# Engineering a nanobody against ribonuclease VapC

The target was ribonuclease VapC from a Candidatus Woesearchaeota archaeon.

Target sequence: MESKICLDTDVVVNFLRGNKQEAEFIRSKEESADLAITYITLFELYYGAYKSSKKKDNVEAISNFLNRIKILNFTEESTRKAGELLAKLEKEGNIIEFRDLLIGTIALVDNYSMKTGNIKHFSKIDGLKILT

Starting nanobody, numbered sequentially along the chain: QVQLQESGGGLVQAGGSLRLSCAASRSIDRFNEMNWYRQPPGMQRELVATITSNGAIFYADSVKGRFTISRDRARNTVYLQMNSLKPEDTGVYYCNAVYREHIWEPKEDYWGQGTQVTVSS

Folding the sequences together gives this model.
Amino acid sequence: MESKICLDTDVVVNFLRGNKQEAEFIRSKEESADLAITYITLFELYYGAYKSSKKKDNVEAISNFLNRIKILNFTEESTRKAGELLAKLEKEGNIIEFRDLLIGTIALVDNYSMKTGNIKHFSKIDGLKILT
Amino acid sequence: QVQLQESGGGLVQAGGSLRLSCAASRSIDRFNEMNWYRQPPGMQRELVATITSNGAIFYADSVKGRFTISRDRARNTVYLQMNSLKPEDTGVYYCNAVYREHIWEPKEDYWGQGTQVTVSS
Repeated sequence: MESKICLDTDVVVNFLRGNKQEAEFIRSKEESADLAITYITLFELYYGAYKSSKKKDNVEAISNFLNRIKILNFTEESTRKAGELLAKLEKEGNIIEFRDLLIGTIALVDNYSMKTGNIKHFSKIDGLKILT
Repeated sequence: QVQLQESGGGLVQAGGSLRLSCAASRSIDRFNEMNWYRQPPGMQRELVATITSNGAIFYADSVKGRFTISRDRARNTVYLQMNSLKPEDTGVYYCNAVYREHIWEPKEDYWGQGTQVTVSS
């Protein structure tokens, strides 16, 4: 069974900026794994691009990248799961960033493992496998 | 420019308590997160506790239940309450603040000078 890997925003940015470690990871997985991002990540990429000094270049880099990967939706199922998890965490006094909640639950519901440089934030999402 | 100044370190016997403070020269509301790190003698610097801008808190497993991170926005200060101290908690404790305007910009890390904590057996 091929791995299903969801890339967090920081991994994508590092790849697009030419970071060797991220480039090696993505290249090694493109032929053997189902690589995806969420629309939450896509939003963050565009938001950051339009705030950057290289708006046009960064927007173009995002567009080119989208030809190589799958984009996971925020569906009714993942919406319901995110609401359930947020309520549980709040009851436990355990605050989570909204972006981490959404990205992680979308990946969880679609049976994707999470590749991120922000491991501690996603560890609050029970059942989500986090790649190192 | 941001300056961070730790205080509250010292010598304490095992089982004792210390409260570390990290005073920032600017509003702490601007940072994505603020952290406490420690560097035990002869070892690498390790993360101890995190508080994010929206208040999410993380602890290293070795300190859970004993240490509490908190902040006072009015004083631009982050605290680390350290209870039930063990000799293994000995090290230089550093305050760290992280700023990133957006994901395409590099993170900016600001570090204090550190404060020594020594826990005697």

All structures and binding outcomes here are in silico predictions, not measurements.

## 1. p.Glu33Lys + p.Ile103Pro

In the starting design, the first incumbent, CDR1 residue Glu33 formed a salt bridge with target Lys120, and CDR3 residue Ile103 packed against target Thr9, Asp10 and Val13. Under these swaps, predicted affinity fell sharply. No reliable pose emerged. Lysine may have repelled Lys120, and proline may have distorted the loop, but their effects could not be separated.

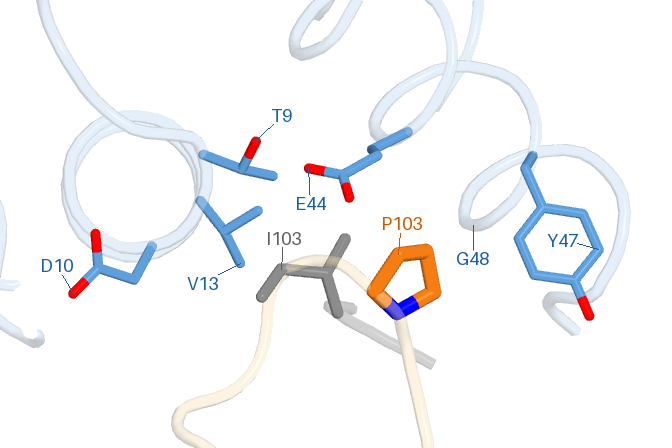
The p.Ile103Pro swap near target Thr9, Asp10 and Val13, with the old side chain gray, the new one orange and target residues blue. Only one of the repeated predictions is pictured each time, with dashes for its possible hydrogen bonds; a bond that most other predictions lack is treated as absent in the text.

## 2. p.Ile103Pro + p.Trp104Pro

Beside Ile103, the binder's Trp104 lay against target Val13, Leu16, Arg17, Gly48, Ala49, Asn58 and Ile62. It hydrogen-bonded to the Leu45 backbone and, through its own backbone, to Arg17. The predicted effect of the paired prolines was much weaker binding. The complex could not be modelled confidently. Proline lacks both tryptophan's broad surface and a backbone NH, so packing and loop shape may both have suffered.

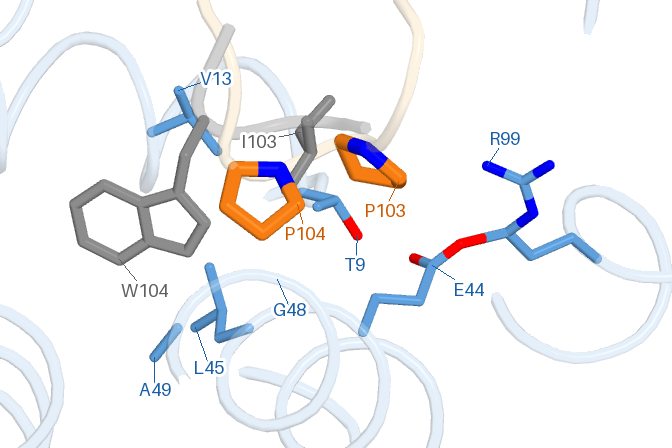
The p.Ile103Pro + p.Trp104Pro swaps near target Thr9, Val13, Leu45 and Gly48.

## 3. p.Phe58Leu + p.Ile103Leu + p.Trp104Tyr

Phe58, in CDR2, rested on target Lys120, His121 and Lys124, while Ile103 and Trp104 covered the helical surface around target Val13. Relative to the incumbent, this mutant was a poorer predicted binder.

Leu58 retained only His121, Leu103 lost Asp10, and Tyr104 kept the hydrogen bonds but no longer packed on Leu16, Arg17 or Ile62. The binder's His102 left target Gly48, its Ala56 shifted from target Ile95 to Ile96 and Glu97, and its Asn35 gained a hydrogen bond to Lys120. Reduced packing plausibly outweighed the gains.

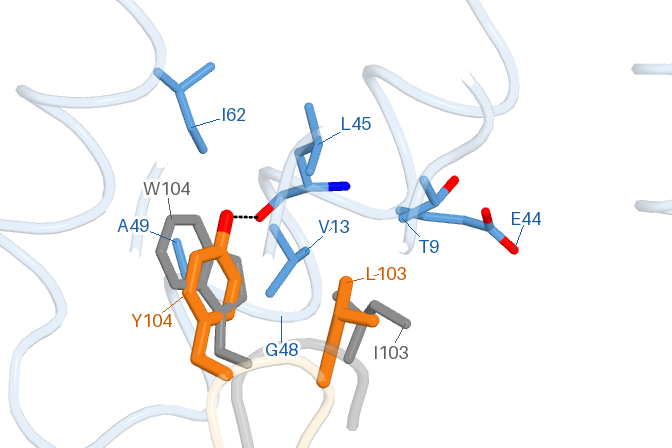
The p.Ile103Leu + p.Trp104Tyr swaps near target Thr9, Val13, Leu45 and Ile62.

## 4. p.Phe58Ala

This swap replaced the binder's ring against target Lys120, His121 and Lys124 with a methyl group. Under it, computed affinity dropped steeply. No dependable pose remained, suggesting that the ring was an anchor. An aromatic face can cover both a histidine and the hydrocarbon stems of lysines, which alanine is too short to do.

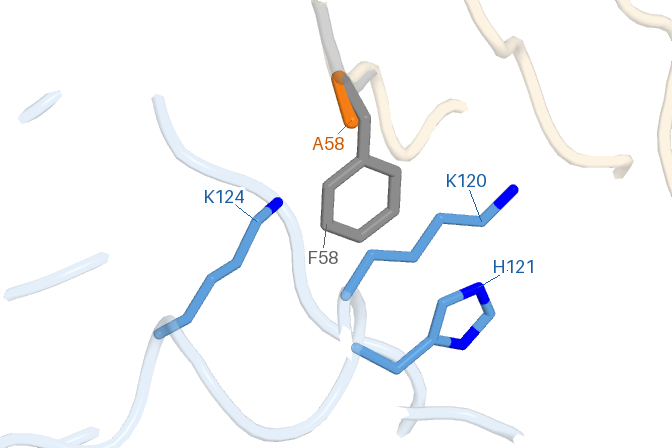
The p.Phe58Ala swap laid onto the earlier design's pose, beside target Lys120, His121 and Lys124.

## 5. p.Ile103Phe

Here an aromatic residue replaced the binder's branched side chain against target Thr9, Asp10 and Val13. The expected effect was far weaker binding. The model found no convincing placement. The site probably had too little room for a rigid ring, however hydrophobic.

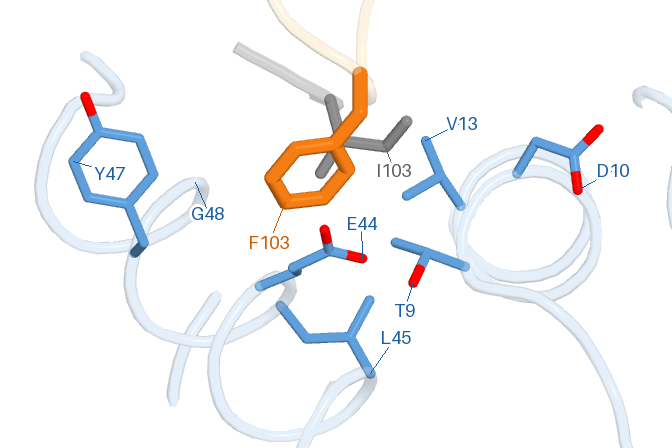
The p.Ile103Phe swap among target Thr9, Asp10, Val13 and Glu44.

## 6. p.Ala56Arg

Ala56, in CDR2, packed against Ile95 in a target loop. Relative to the incumbent, the arginine mutant was predicted to be a much poorer binder. Its pose was uncertain. Although target Glu97 offered an opposite charge nearby, a long, charged side chain probably fitted badly at this close, nonpolar contact.

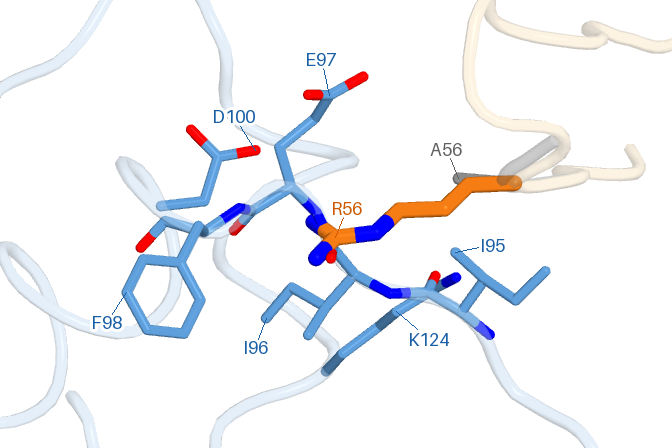
The p.Ala56Arg swap laid onto the earlier design's pose, near target Ile95, Ile96 and Glu97.

## 7. p.Ile103Leu

This swap kept the volume of the binder residue touching target Thr9, Asp10 and Val13 but moved its branch point outward. Under it, predicted affinity went down. Leu103 touched Thr9 and Glu44 instead, and neighboring His102 lost its packing and hydrogen bond with target Gly48. Because the two residues are isomers, shape was the likely cause.

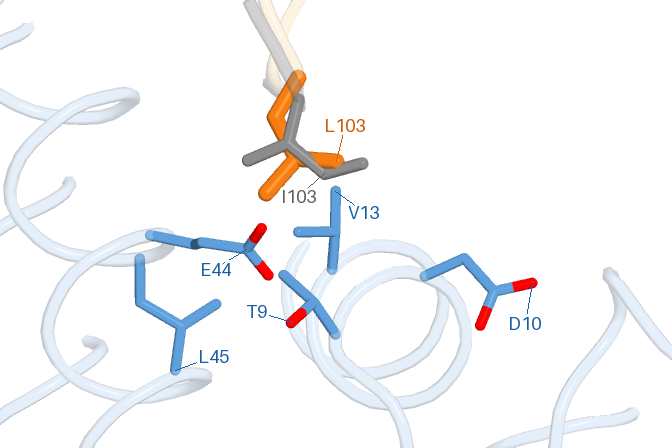
The p.Ile103Leu swap near target Thr9, Asp10, Val13 and Glu44.

## 8. p.Ser53Asp + p.Gly55Pro + p.Ile103Val

In CDR2, Ser53 grazed target Glu97 and Gly55 grazed target Ile95, while Ile103 sat against target Thr9, Asp10 and Val13. The computed effect of the combined swaps was weaker binding.

Asp53 and Pro55 remained peripheral, Val103 kept Thr9 and Val13, and the binder's Ala56 slid from Ile95 to Ile96. An acid near Glu97 or a stiffened CDR2 could have been responsible, but this mutant isolated neither.

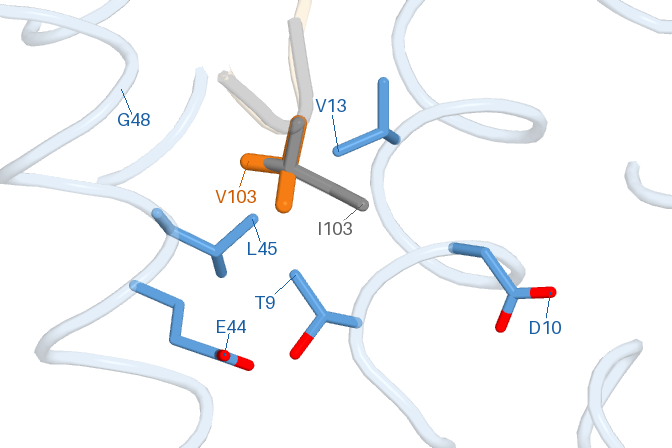
The p.Ile103Val swap near target Thr9, Asp10 and Val13.

## 9. p.His102Tyr

His102, in CDR3, packed on target Gly48, Lys51 and Ser52 and hydrogen-bonded to the Gly48 backbone. Relative to the incumbent, tyrosine made a poorer binder in the model. Tyr102 touched only Lys51, and the binder's Thr52 lost its hydrogen bond to target Glu97. The larger ring probably could not settle against the helix at Gly48.

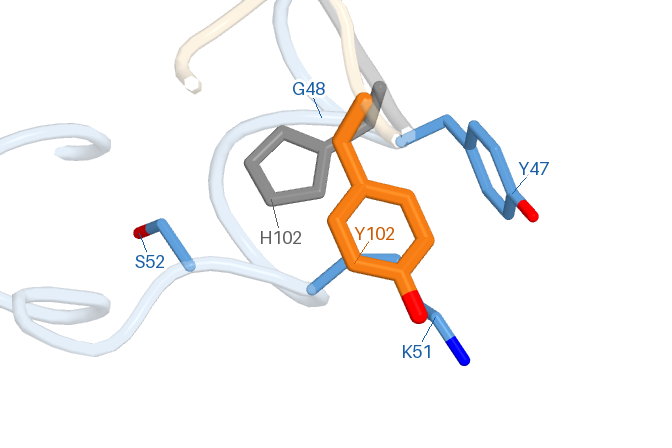
The p.His102Tyr swap beside target Gly48, Lys51 and Ser52.

## 10. p.Ala56Ser + p.Phe58Ala

These CDR2 swaps altered the contact of Ala56 with target Ile95 and that of Phe58 with target Lys120, His121 and Lys124. Under them, computed affinity fell greatly. No trustworthy pose was obtained. Since p.Phe58Ala alone had done the same, little could be learned about serine beyond its failure to compensate.

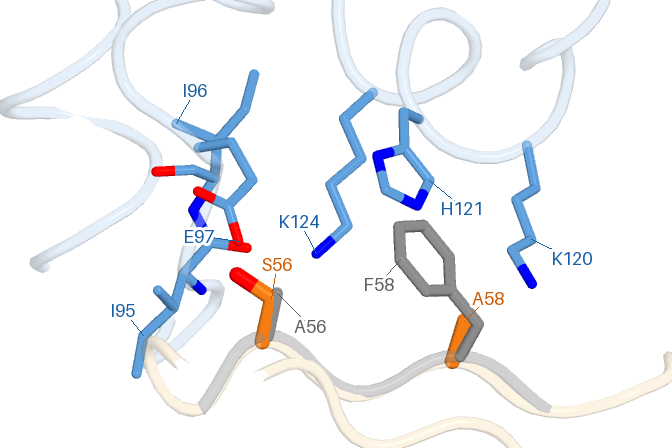
The p.Ala56Ser + p.Phe58Ala swaps laid onto the earlier design's pose, near target Ile95, Lys120, His121 and Lys124.

## 11. p.Phe58Lys

A flexible, positively charged chain replaced the binder's ring against target Lys120, His121 and Lys124. The predicted effect was much weaker binding. The mutant had no well-defined pose. Lysine offered no flat face and was probably repelled by the target's own lysines.

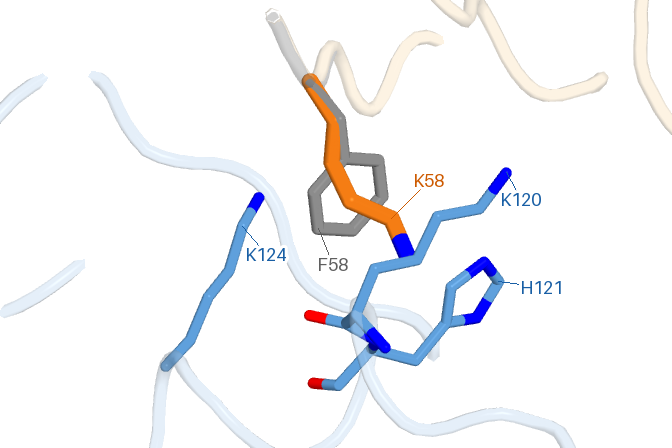
The p.Phe58Lys swap laid onto the earlier design's pose, beside target Lys120, His121 and Lys124.

## 12. p.Phe58Tyr

This swap added a hydroxyl to the same ring, which lay on target Lys120, His121 and Lys124. Relative to the incumbent, the mutant was a better predicted binder, and it became the new incumbent.

Tyr58 preserved that packing, although the binder's His102 lost its hydrogen bond to target Gly48. The contacts did not explain the gain. Possibly the hydroxyl suited the polar surroundings while the ring continued to anchor CDR2.

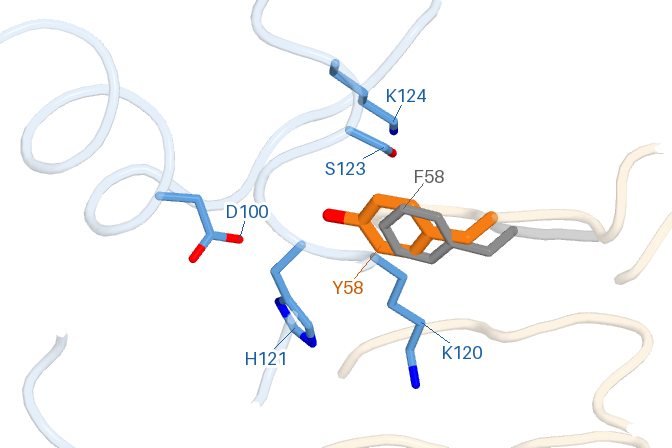
The p.Phe58Tyr swap beside target Lys120, His121, Ser123 and Lys124.

## 13. p.Asn35Asp

Asn35, in CDR1, made only marginal contact with target Lys120. Under the swap, predicted affinity held steady, and the incumbent was retained. Asp35 did form a salt bridge with Lys120. The cost of stripping water from a carboxylate may have cancelled the benefit, particularly with the binder's Glu33 already serving that lysine.

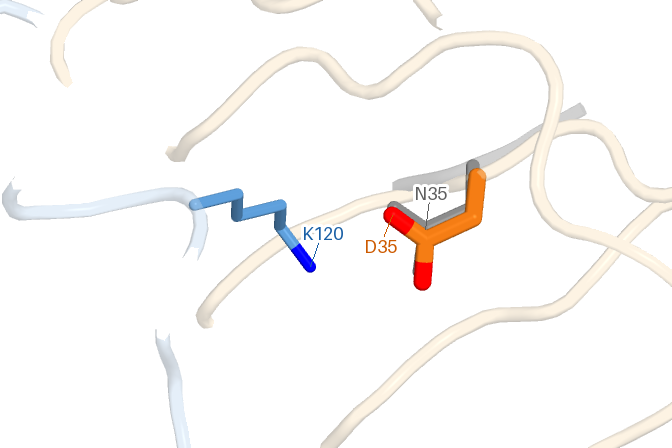
The p.Asn35Asp swap beside target Lys120.

## 14. p.Asn54Gly + p.Ile57Glu

In the incumbent's CDR2, Asn54 packed on and hydrogen-bonded to target Glu97, and the Ile57 backbone hydrogen-bonded to target Lys124. The predicted effect of these swaps was stronger binding, and both were carried forward.

Gly54 bonded to Glu97 through its backbone, the binder's Thr52 gained packing on Glu97, and Glu57 kept the backbone bond to Lys124. Glycine may have let the turn sit closer, while glutamate may have complemented the nearby positive charge, though no salt bridge appeared. Neither swap was tested alone.

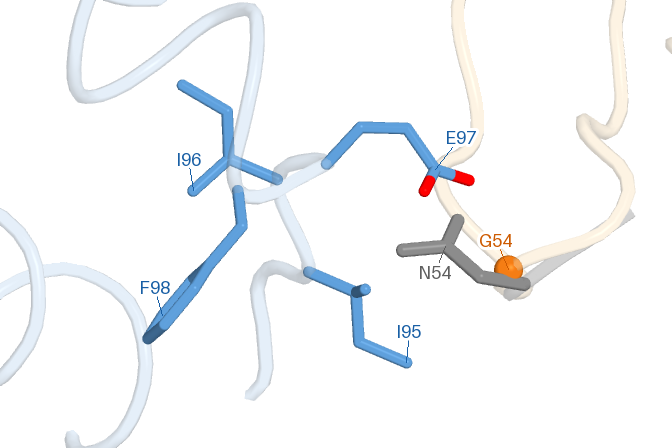
The p.Asn54Gly swap near target Ile95, Ile96 and Glu97.

## 15. p.Glu101Asp + p.His102Asn + p.Glu105Asp

In the incumbent's CDR3, Glu101 now only brushed target Lys51, His102 packed on target Gly48, Lys51 and Ser52, and Glu105 had no persistent target contact. Relative to that design, the mutant was predicted to be a better binder, and it took over as incumbent.

Asp101 formed a salt bridge and a backbone hydrogen bond with Lys51. Asn102 packed on Gly48 and restored the hydrogen bond to its backbone, while Asp105 stayed out of steady contact. Shorter polar side chains apparently fitted this helix well, although the credit belonged to the set.

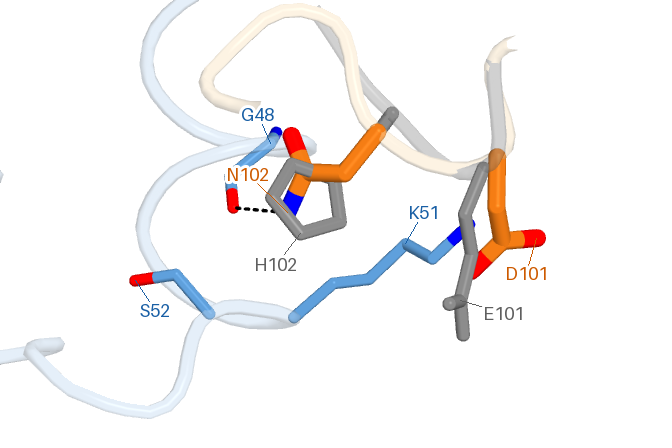
The p.Glu101Asp + p.His102Asn swaps beside target Gly48, Lys51 and Ser52.

## 16. p.Ile103Val

The binder's Ile103 by now packed only on target Thr9 and Val13. Under the swap to valine, computed affinity was essentially unchanged, and isoleucine stayed. Val103 kept the same contacts, probably because it branches at the beta carbon, as isoleucine does and leucine does not. This hinted that the CDR2 swaps had caused the loss in mutant 8, although the background differed.

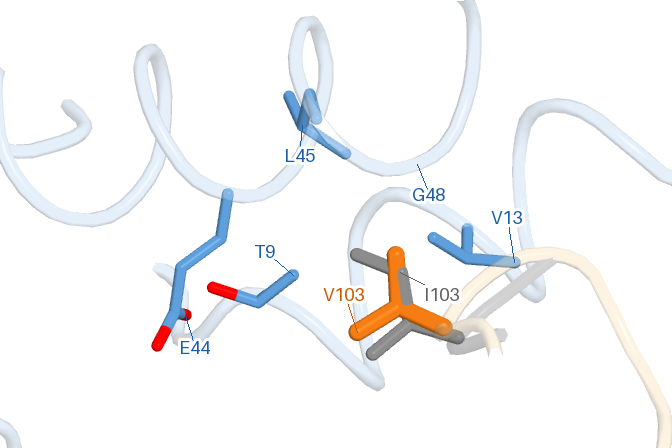
The p.Ile103Val swap near target Thr9, Val13 and Glu44.

## 17. p.Gly55Ala + p.Glu57Gln + p.Tyr58Gly

In CDR2, Gly55 skimmed target Ile95 and Glu97, and the Glu57 backbone bonded to target Lys124. Tyr58 packed on target Lys120, His121 and Lys124 and, in this incumbent, also hydrogen-bonded to the His121 backbone. The expected effect of the swaps was far weaker binding.

Ala55 and Gln57 behaved like their predecessors, and the binder's Ala56 gained contact with target Ile96, but Gly58 made no lasting contact. Loss of the ring was the likeliest cause, in keeping with p.Phe58Ala.

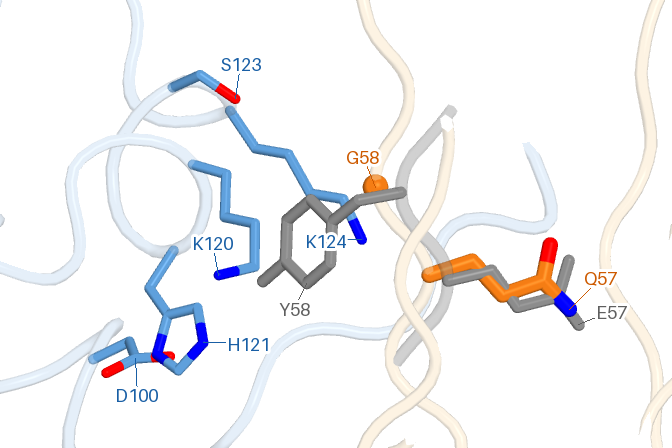
The p.Glu57Gln + p.Tyr58Gly swaps near target Lys120, His121 and Lys124.

## The final design

Mutant 15 was the best overall, with a confidently modelled interface and far stronger predicted binding than the starting design. It carried p.Asn54Gly + p.Ile57Glu + p.Phe58Tyr + p.Glu101Asp + p.His102Asn + p.Glu105Asp.

Final sequence: QVQLQESGGGLVQAGGSLRLSCAASRSIDRFNEMNWYRQPPGMQRELVATITSGGAEYYADSVKGRFTISRDRARNTVYLQMNSLKPEDTGVYYCNAVYRDNIWDPKEDYWGQGTQVTVSS

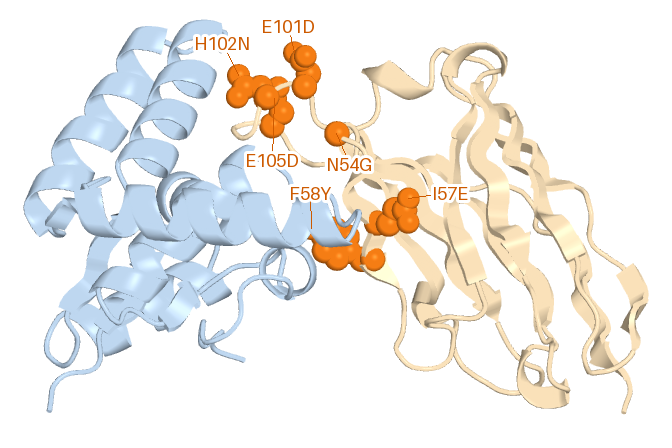
The final complex, with the target pale blue, the binder pale orange and side chains that differ from the start shown as orange spheres.

## What the target wanted from a binder

At target Lys120, His121 and Lys124, the predictions favored an aromatic ring at binder position 58, preferably tyrosine. Binder Leu47 and Thr50 also packed on Lys120, and Glu33 supplied a salt bridge, to which a further acid at 35 added no evident benefit. Beside the target's Ile95–Glu97 loop, the favored design kept small residues, Gly54 and Ala56, with Thr52 bonding to Glu97 and Glu57 nearby.

On the target's helices, the predictions favored beta-branched isoleucine or valine at binder position 103, against Thr9 and Val13. Trp104 made the broadest contact, and every mutant replacing it fared worse, though it was never changed alone. Short polar residues at 101 and 102, introduced together with Asp105, matched target Lys51 and the Gly48 backbone.

The predictions disfavored small or positively charged residues at 58, arginine at 56, tyrosine at 102, and leucine or phenylalanine at 103. Combinations that placed proline in either loop or reversed the charge at 33 also fared poorly.